# Fitting a minibinder to an EfeO-type cupredoxin-like domain

A phenylalanine on one of the target's helices offers its aromatic ring to an approaching binder. Near it lie a methionine, a leucine and another phenylalanine, with a histidine and a loop of small, mostly polar residues also at the site. The target is an EfeO-type cupredoxin-like domain-containing protein from Novosphingobium sp. Leaf2, and the binder is a helical miniprotein of 68 residues.

Target sequence: MLAMVPAVAAAQPANAQSVTRIDVELSSFKIMPETITLDHGKSYVLHIANTSTSGHNFVAKGFFAASRGVKPPLSSDGKIELGGGESVDIKLIAPAPGRYDVHCSHLMHSTFGMKGTIIVR

Starting binder: SSLEREIRKLISLFFKRKIKKAKKKGKKKAAAKLKAMAEKLLSDDFFREFMRSNPPEEVREAMERALQ

This is the structural model for those sequences.
């Protein structure tokens, strides 16, 4: 009597590492959530979306420079420009614990409140 | 427009409050920088360009949030 193990039962995902998604909204002189909390060394996908009709950017030079494995590669100024309705996914490994400033650098936007913080624990 | 006049008043109040706070803390350089920024933003040419680049209703909402 031969017991056959179904080959289908061995089809486990070869790489089951979880990648946490963080949704970030740019709109109306706001970055939402205003505070983003990450755990050092964990892998993330930042989904950054401009839900407004006007252009905004996500500027996080210190955070991206300190992060590892950033994909796609970003310009050295750490500035992600998004037209109205545009979005992007940024993969990274969270950097050393600390506070990292985020803002929109469009004229007067950060002055009027379009800023935030990434806290890495 | 009446909305733009309202926005000018809100921006003016925003800067007045920040300048007053800076002066109370003895931060003369910060107060002068804020005053220059307000004068530049509220100049006719710069204000018109700013309002072209930013929807008026979004600017009003941002100012109201900042003044809360």
């Amino acid at each position: 009597m031969l017991a056959m193990v179904p080959a289908v039962a061995a089809a486990q995902p070869a790489n089951a590492q979880s990648v946490t998604r963080i949704d970030v909204e740019l709109s109306s002189f706001k970055i939402m959530p205003e505070t983003i909390t990450l755990d050092h060394g964990k892998s993330y996908v930042l989904h950054i979306a401009n839900t407004s009709t006007s252009g905004h950017n996500f500027v996080a030079k210190g955070f991206f420079a300190a992060s590892r494995g950033v994909k796609p590669p970003l310009s050295s100024d750490g500035k992600i420009e998004l037209g109205g309705g545009e979005s992007v996914d940024i993969k990274l490994i969270a950097p050393a614990p600390g506070r990292y400033d985020v803002h929109c650098s469009h004229l007067m936007h950060s002055t009027f409140g379009m800023k935030g913080t990434i806290i890495v624990r | 427009s009446s909305l733009e006049r309202e926005i000018r008043k809100l921006i003016s109040l925003f800067f007045k409050r920040k300048i007053k706070k800076a002066k109370k803390k003895g931060k003369k350089k910060a107060a002068a920088k804020l005053k220059a920024m307000a004068e530049k933003l509220l100049s006719d040419d710069f204000f018109r360009e700013f309002m072209r680049s930013n929807p008026p209703e979004e600017v009003r909402e941002a100012m109201e949030r900042a003044l809360q």

Every structure here is predicted, and every verdict on binding is computed from those structures rather than measured.

At the start, binder Phe14, Phe15, Met37, Leu41, Phe46, Phe50 and Met63 cover the patch around target Leu107, Met108 and Phe112. Binder Asn54 hydrogen-bonds to target His109, and the binder's fourth helix runs past target Ser28, Phe29 and Lys30. Mutations are always in the binder. Each variant is built on and compared with the current lead, initially the starting design.

## 1. Phe50Gln and Ala62Arg

From what the model says, Phe50Gln with Ala62Arg likely diminishes binding greatly. In the lead, Phe50 on helix 3 lies against target Phe29, Met108 and Phe112, and Ala62 on helix 4 meets target Phe29. The variant cannot be placed reliably, perhaps because it both removes a central ring and crowds a tight spot.

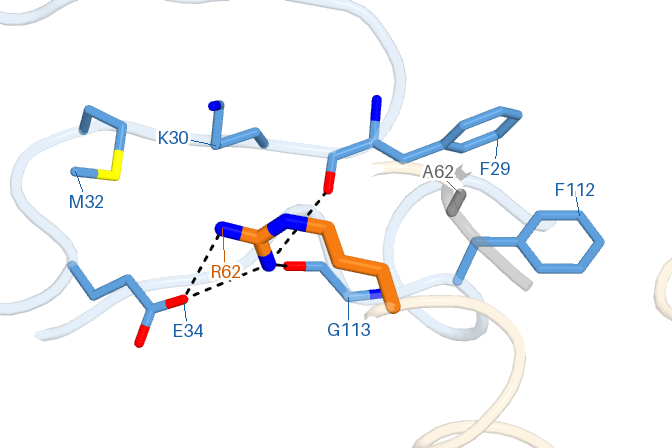
Ala62Arg, with the old side chain gray, the new one orange, and target Phe29, Lys30, Met32, Glu34, Phe112 and Gly113 blue. Each close-up shows one of several predicted models, with close polar atoms joined by dashes; the discussion ignores those that don't recur across predictions.

## 2. Phe50Leu and Asn54Asp

If we introduce Phe50Leu and Asn54Asp, we can expect much looser binding. No dependable complex emerges. Leucine is hydrophobic but may not fill the ring's space, while aspartate puts a charge on the loop residue that bonded to target His109. Either could be responsible.

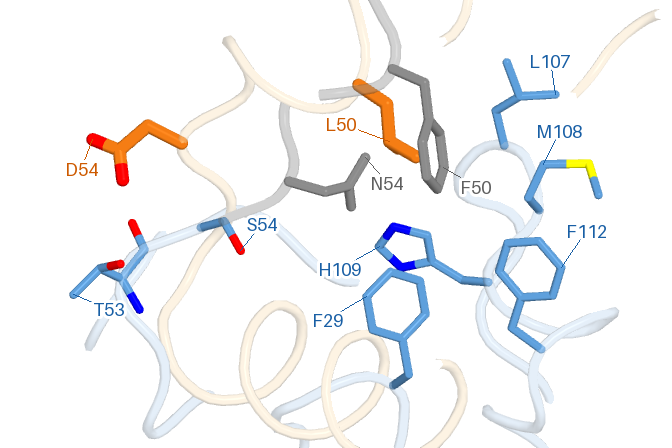
Asn54Asp and Phe50Leu laid onto the lead's pose, near target Phe29, Met108, His109 and Phe112.

## 3. Ile11Val and Met37Gln

Predicted binding after Ile11Val and Met37Gln: unchanged, tentatively. On helix 1, Val11 settles against target Phe112, which isoleucine only grazed. On helix 2, Gln37 gives up methionine's packing with target Met108 and just brushes target Thr111. Gain and loss may cancel, and the lead stays.

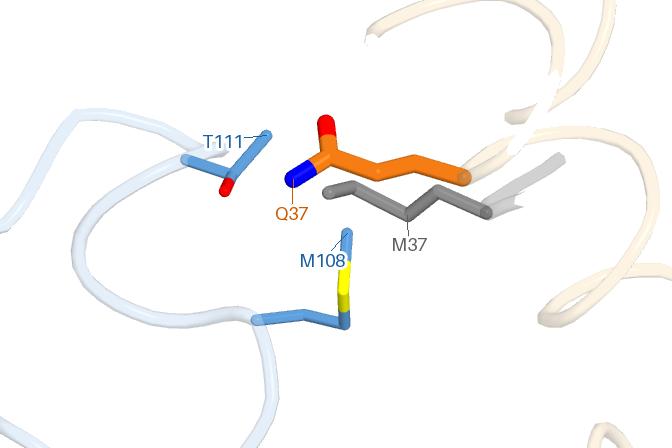
Met37Gln beside target Met108 and Thr111.

## 4. Lys9Arg, Met37Gln and Lys40Phe

The model suggests that Lys9Arg, Met37Gln and Lys40Phe together likely have little effect on binding. Position 9 on helix 1 makes no lasting contact either way. Gln37 again lets go of target Met108, while Phe40 on helix 2 only just reaches target Leu107. The binder's methionine appears dispensable, but none of these mutations is adopted here.

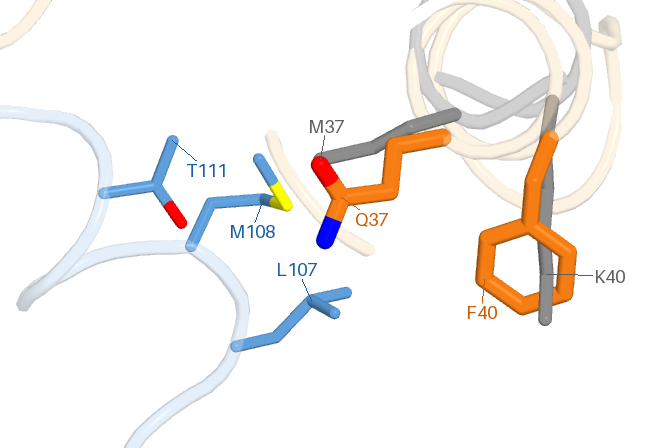
Met37Gln and Lys40Phe with target Leu107, Met108 and Thr111.

## 5. Leu41Lys, Phe46Glu and Phe50Ile

With Leu41Lys, Phe46Glu and Phe50Ile, the prediction is far looser binding. The original residues, on helices 2 and 3, together cover target Phe29, Leu107, Met108 and Phe112. The variant finds no convincing fit, plausibly because burying charges against nonpolar surface is costly and the ring at position 50 is gone too.

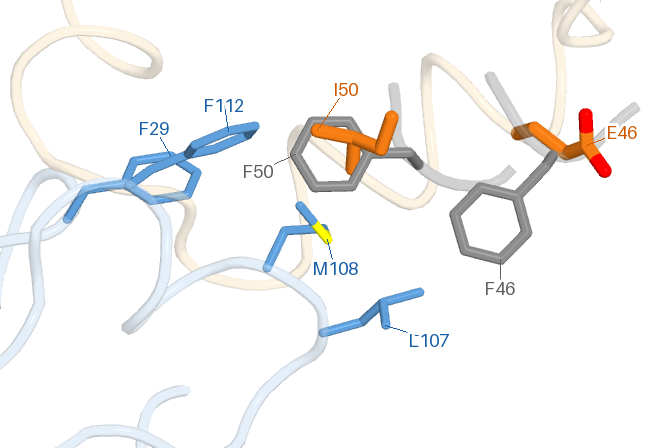
Phe50Ile and Phe46Glu laid onto the lead's pose, with target Phe29, Leu107, Met108 and Phe112.

## 6. Phe15Gly, Met63Asp and Arg65Asp

Modelled binding after Phe15Gly, Met63Asp and Arg65Asp: sharply reduced. Binder Phe15 and Met63 both rested on target Phe112, and Arg65 bonded to the backbone of target Ser28. Aspartate at 65 might seem a better neighbour for target Lys30, but lost hydrophobic packing probably outweighs any benefit, and the binder's placement becomes uncertain.

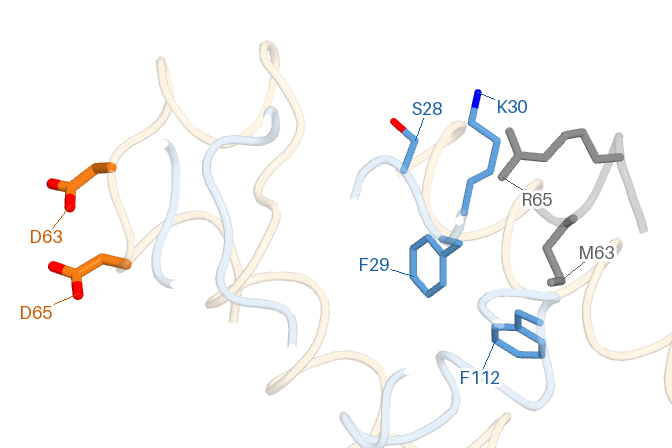
Arg65Asp and Met63Asp laid onto the lead's pose, with target Ser28, Phe29, Lys30 and Phe112.

## 7. Glu49Leu and Ala66Leu

According to the model, Glu49Leu with Ala66Leu likely enhances binding greatly. Neither original residue held a steady contact. Now Leu66 on helix 4 reaches target Phe112, and Leu49 on helix 3 skims target Leu107. Binder Ala62 gains packing with target Ser28, while binder Glu58 and Val59 lose contacts. A broader hydrophobic face is the likely reason, and this variant becomes the current lead.

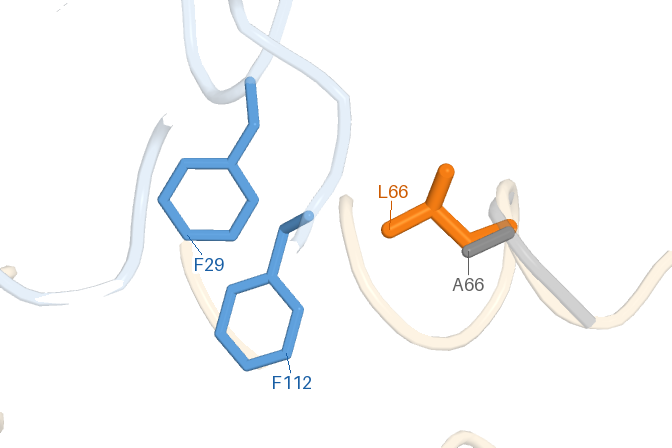
Ala66Leu with target Phe29 and Phe112, the old binder laid onto the new pose.

## 8. Phe14Lys, Leu41Val and Met63Val

If we introduce Phe14Lys, Leu41Val and Met63Val, we see much looser predicted binding. In the lead, these positions converge on target Phe112 from helices 1, 2 and 4. A charge and shorter side chains presumably undo the pocket around that ring, and no trustworthy arrangement remains.

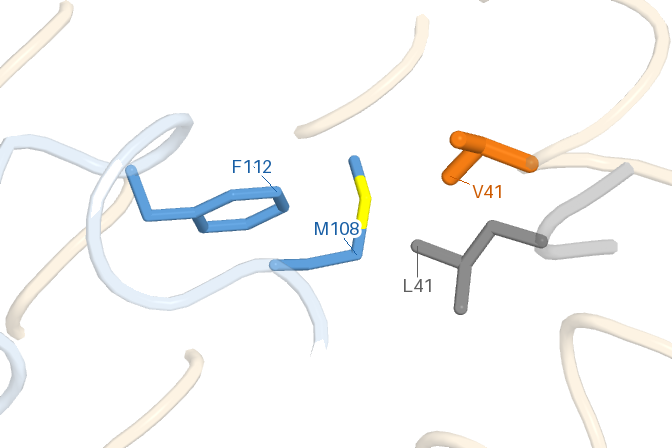
Leu41Val beside target Met108 and Phe112.

## 9. Met37Gln, Leu41Ile and Pro55Asp

Computed binding after Met37Gln, Leu41Ile and Pro55Asp: much improved. Ile41 keeps target Met108 and trades target Phe112 for Leu107. In the binder's loop, Pro55 simply leaned on target Ser54, whereas Asp55 makes a backbone hydrogen bond with it and packs against target Thr53. Binder Glu58 also engages that target loop, while position 37 eases away from target Thr111.

A better fit along the polar loop may explain the gain, though no mutation is tested alone. All three pass into the new lead.

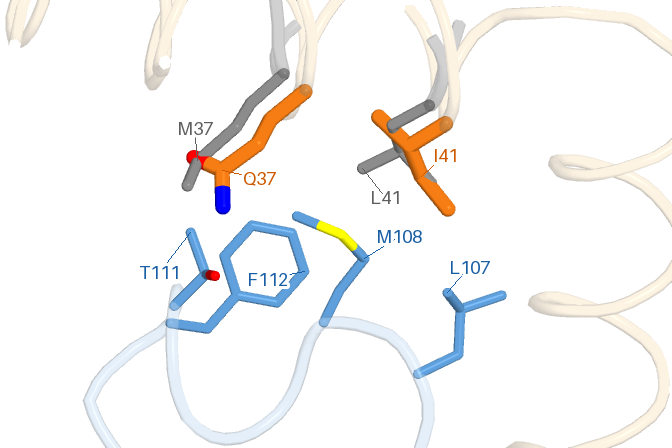
Leu41Ile and Met37Gln with target Leu107, Met108, Thr111 and Phe112.

## 10. Phe50Tyr, Ala62Asp and Leu66Arg

From what the model says, Phe50Tyr, Ala62Asp and Leu66Arg likely weaken binding severely. They bring a hydroxyl and two charges to positions that covered target Phe29 and Phe112. Such groups may lose water there without finding new partners, which would explain why the complex is no longer well defined.

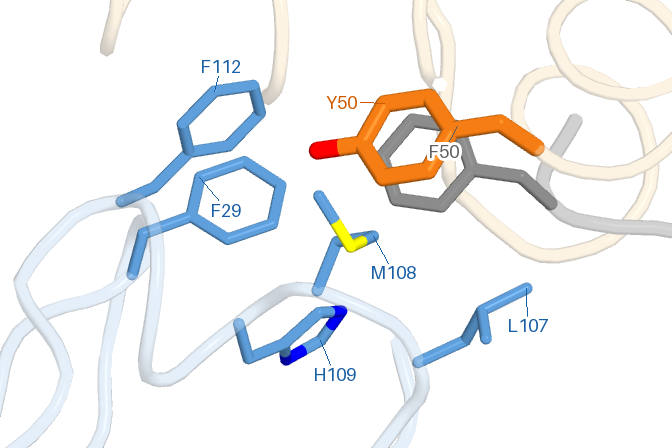
Phe50Tyr among target Phe29, Leu107, Met108, His109 and Phe112.

## 11. Asn54Arg, Glu58Ser and Ala62Tyr

Introduce Asn54Arg, Glu58Ser and Ala62Tyr, and the expected result is far looser binding. The lead's Glu58, on helix 4, hydrogen-bonds to target Ser28, Thr53 and Ser54, a span that serine probably cannot cover. The larger residues at 54 and 62 may crowd target His109 and Phe29, though there is no reliable structure to check.

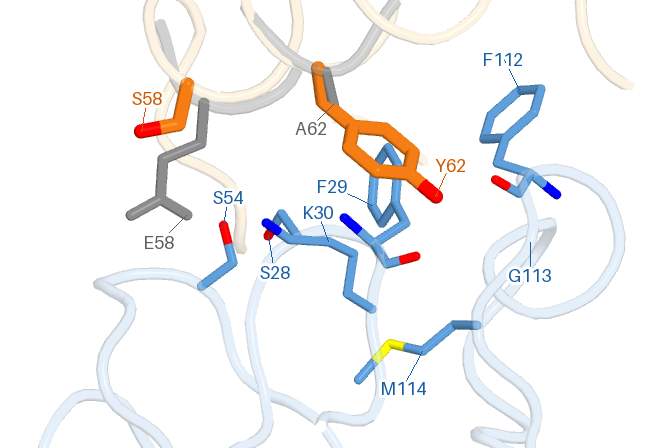
Glu58Ser and Ala62Tyr laid onto the lead's pose, near target Ser28, Phe29, Lys30, Ser54 and Phe112.

## 12. Phe15Asp and Arg65Gly

Predicted binding after Phe15Asp and Arg65Gly: greatly reduced. Phe15 on helix 1 covered target Met108, Thr111 and Phe112, and Arg65 bonded to the backbone of target Ser28. Neither replacement keeps hold of the target. A new bond from binder Lys18 to the backbone of target Thr111 apparently cannot compensate.

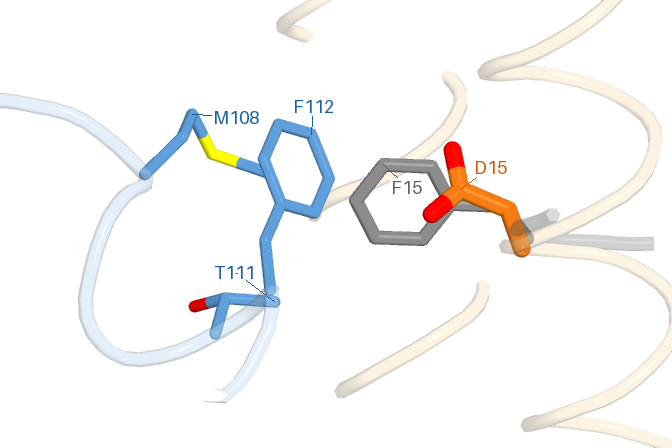
Phe15Asp with target Met108, Thr111 and Phe112.

## 13. Asn54Asp and Ala62Gly

The model indicates that Asn54Asp with Ala62Gly likely diminishes binding steeply. Glycine removes the methyl group facing target Phe29 and tends to destabilise helices, while aspartate lacks the amide that may suit target His109. The binder has no clear placement, and the two effects cannot be separated.

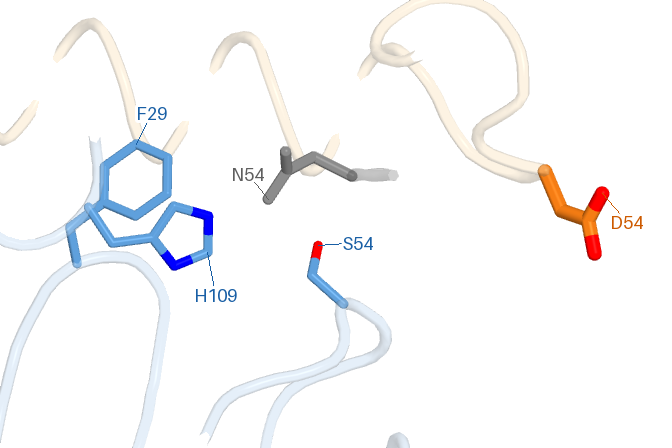
Asn54Asp laid onto the lead's pose, with target Phe29, Ser54 and His109.

## 14. Phe15Tyr, Leu49Ser and Asn54His

If we introduce Phe15Tyr, Leu49Ser and Asn54His, we should expect much looser binding. His54 preserves the hydrogen bond to target His109. However, Tyr15 retains only a glancing contact with target Met108, and Ser49 loses leucine's packing against target Leu107. Thinner hydrophobic coverage is a plausible cause, along with contacts lost by binder Asp55 and Arg65.

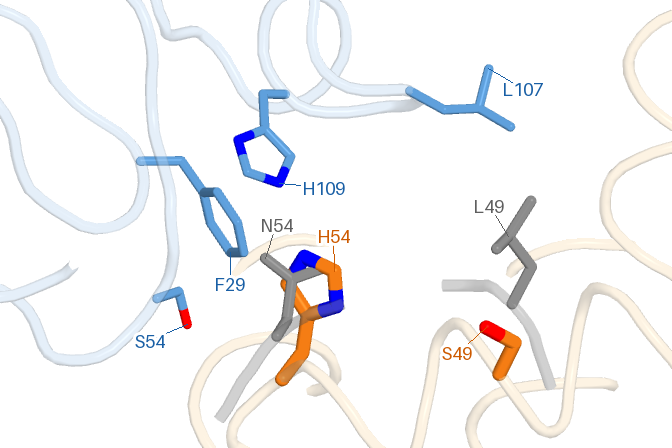
Asn54His and Leu49Ser with target Phe29, Ser54, Leu107 and His109.

## 15. Phe14Val and Asp55Glu

Modelled binding after Phe14Val and Asp55Glu: strongly reduced. Val14 still meets target Phe112, though with a smaller side chain. Glu55 keeps the backbone bond to target Ser54 but leaves target Thr53, and binder Glu58 loses much of its hold on the same loop. Even a change that conserves charge may disturb this closely fitted region.

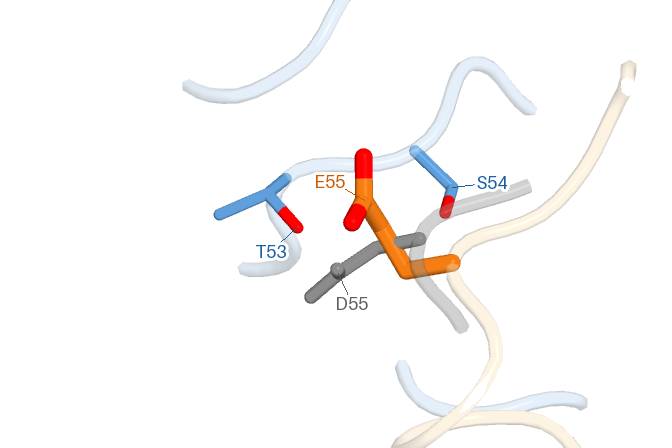
Asp55Glu beside target Thr53 and Ser54.

## 16. Ile11Leu, Phe46Trp and Phe50Trp

By the model's account, Ile11Leu, Phe46Trp and Phe50Trp likely diminish binding greatly. Leu11 and Trp46 keep their respective target partners, Phe112 and Leu107. Trp50 gains a bond to the backbone of target Leu107 but loses target Met108. Binder Leu49, Asp55 and Glu58 each give up some contact, suggesting that the larger rings displace their neighbours.

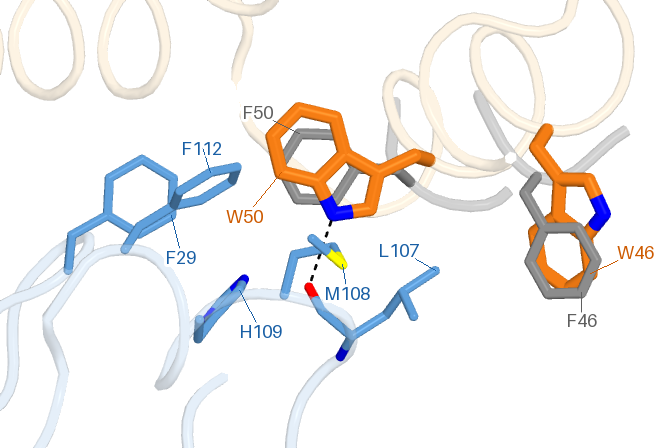
Phe50Trp and Phe46Trp with target Phe29, Leu107, Met108, His109 and Phe112.

## 17. Asn54Val, Ala62Leu and Arg65Val

With Asn54Val, Ala62Leu and Arg65Val, we see looser binding in the prediction. Val54 loses the bond to target His109. Leu62 and Val65 both settle on target Phe29, with Leu62 also reaching target Phe112, but the binder shifts and its Phe15, Ile41 and Phe50 each lose some packing. The new contacts seem to come at the expense of established ones.

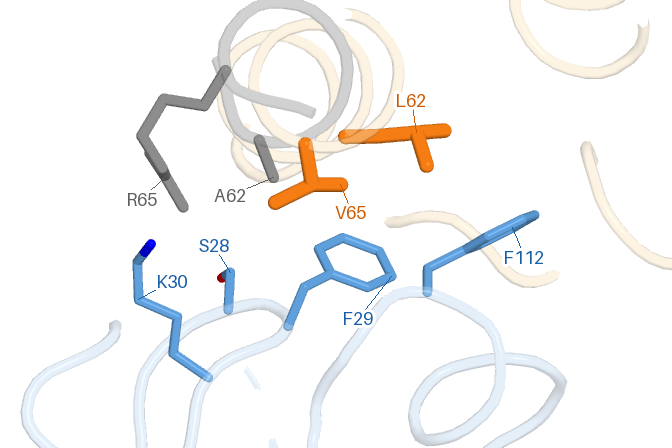
Arg65Val and Ala62Leu with target Ser28, Phe29, Lys30 and Phe112.

## 18. Ile41Met, Ser53Gln and Val59Phe

Computed binding after Ile41Met, Ser53Gln and Val59Phe: much reduced. Met41 exchanges target Leu107 for Phe112, and position 53 on helix 3 moves its light touch from target Ser54 and Gly55 to Leu107. Phe59 on helix 4 packs against target Phe29 and Phe112, where valine hardly reached. Binder Ile11, Phe15 and Asp55 lose contacts, but these trades do not clearly explain so large a drop.

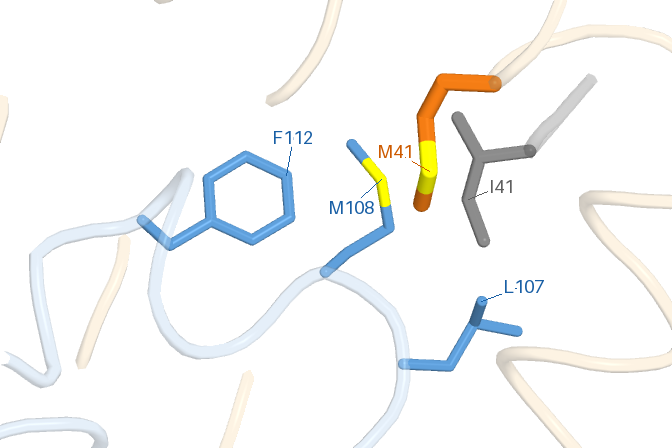
Ile41Met with target Leu107, Met108 and Phe112.

## 19. Leu34Tyr, Lys40Phe and Phe46Gly

From what the model says, Leu34Tyr, Lys40Phe and Phe46Gly likely enhance binding. Phe40 takes over the packing against target Leu107 that Phe46 supplied. On helix 2, Tyr34 newly grazes target Thr111, while Gln37 now bonds to that threonine and rests on target Met108. Binder Ile41 returns from target Leu107 to Phe112, and binder Ile11 and Phe15 shed some packing.

Lys40Phe brought no evident gain in variant 4, so removing the ring at 46 may make room for it, although the designs differ elsewhere too. This variant becomes the current lead.

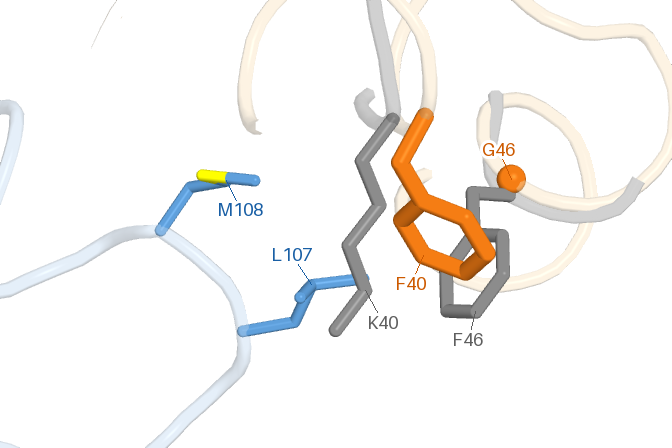
Lys40Phe and Phe46Gly with target Leu107 and Met108.

## The resulting design

Variant 19 is the best overall, with predicted binding far better than at the start. It carries Leu34Tyr, Met37Gln, Lys40Phe, Leu41Ile, Phe46Gly, Glu49Leu, Pro55Asp and Ala66Leu.

Final binder: SSLEREIRKLISLFFKRKIKKAKKKGKKKAAAKYKAQAEFILSDDGFRLFMRSNDPEEVREAMERLLQ

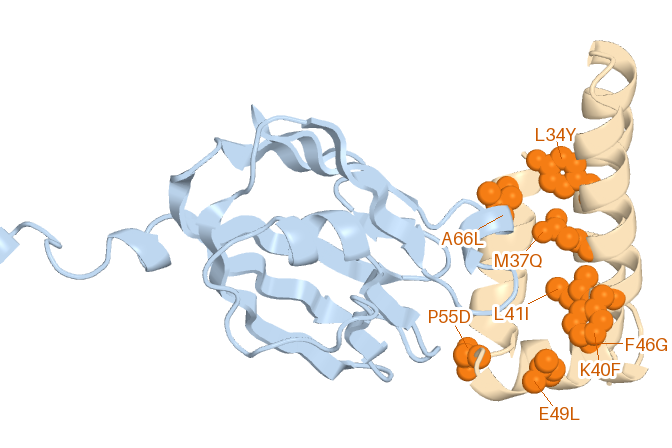
The whole final complex, with the target pale blue, the binder pale orange and side chains that differ from the start as orange spheres.

## What this target wants

The predictions favor a broad hydrophobic face over target Leu107, Met108 and Phe112. Binder Phe14, Phe15 and Phe50 supply rings, Ile41, Met63 and Leu66 complete the pocket, and Phe40 and Leu49 cover the target's leucine. The ring facing that leucine can apparently come from either position 40 or 46.

At the edges, they favor well-fitted polar residues: binder Asn54 for target His109, Asp55 and Glu58 for the target loop from Ser52 to Ser54, and Gln37 for target Thr111. Against target Phe29, they favor alanine at binder position 62.

Because mutations always come in groups, these preferences are inferences. Still, every variant that replaces binder Phe14, Phe15, Phe50, Asn54, Ala62 or Arg65 is predicted to bind less well. The predictions argue against putting charges on the hydrophobic face, trimming the side chains around target Phe112, and adding bulk where the surfaces already meet.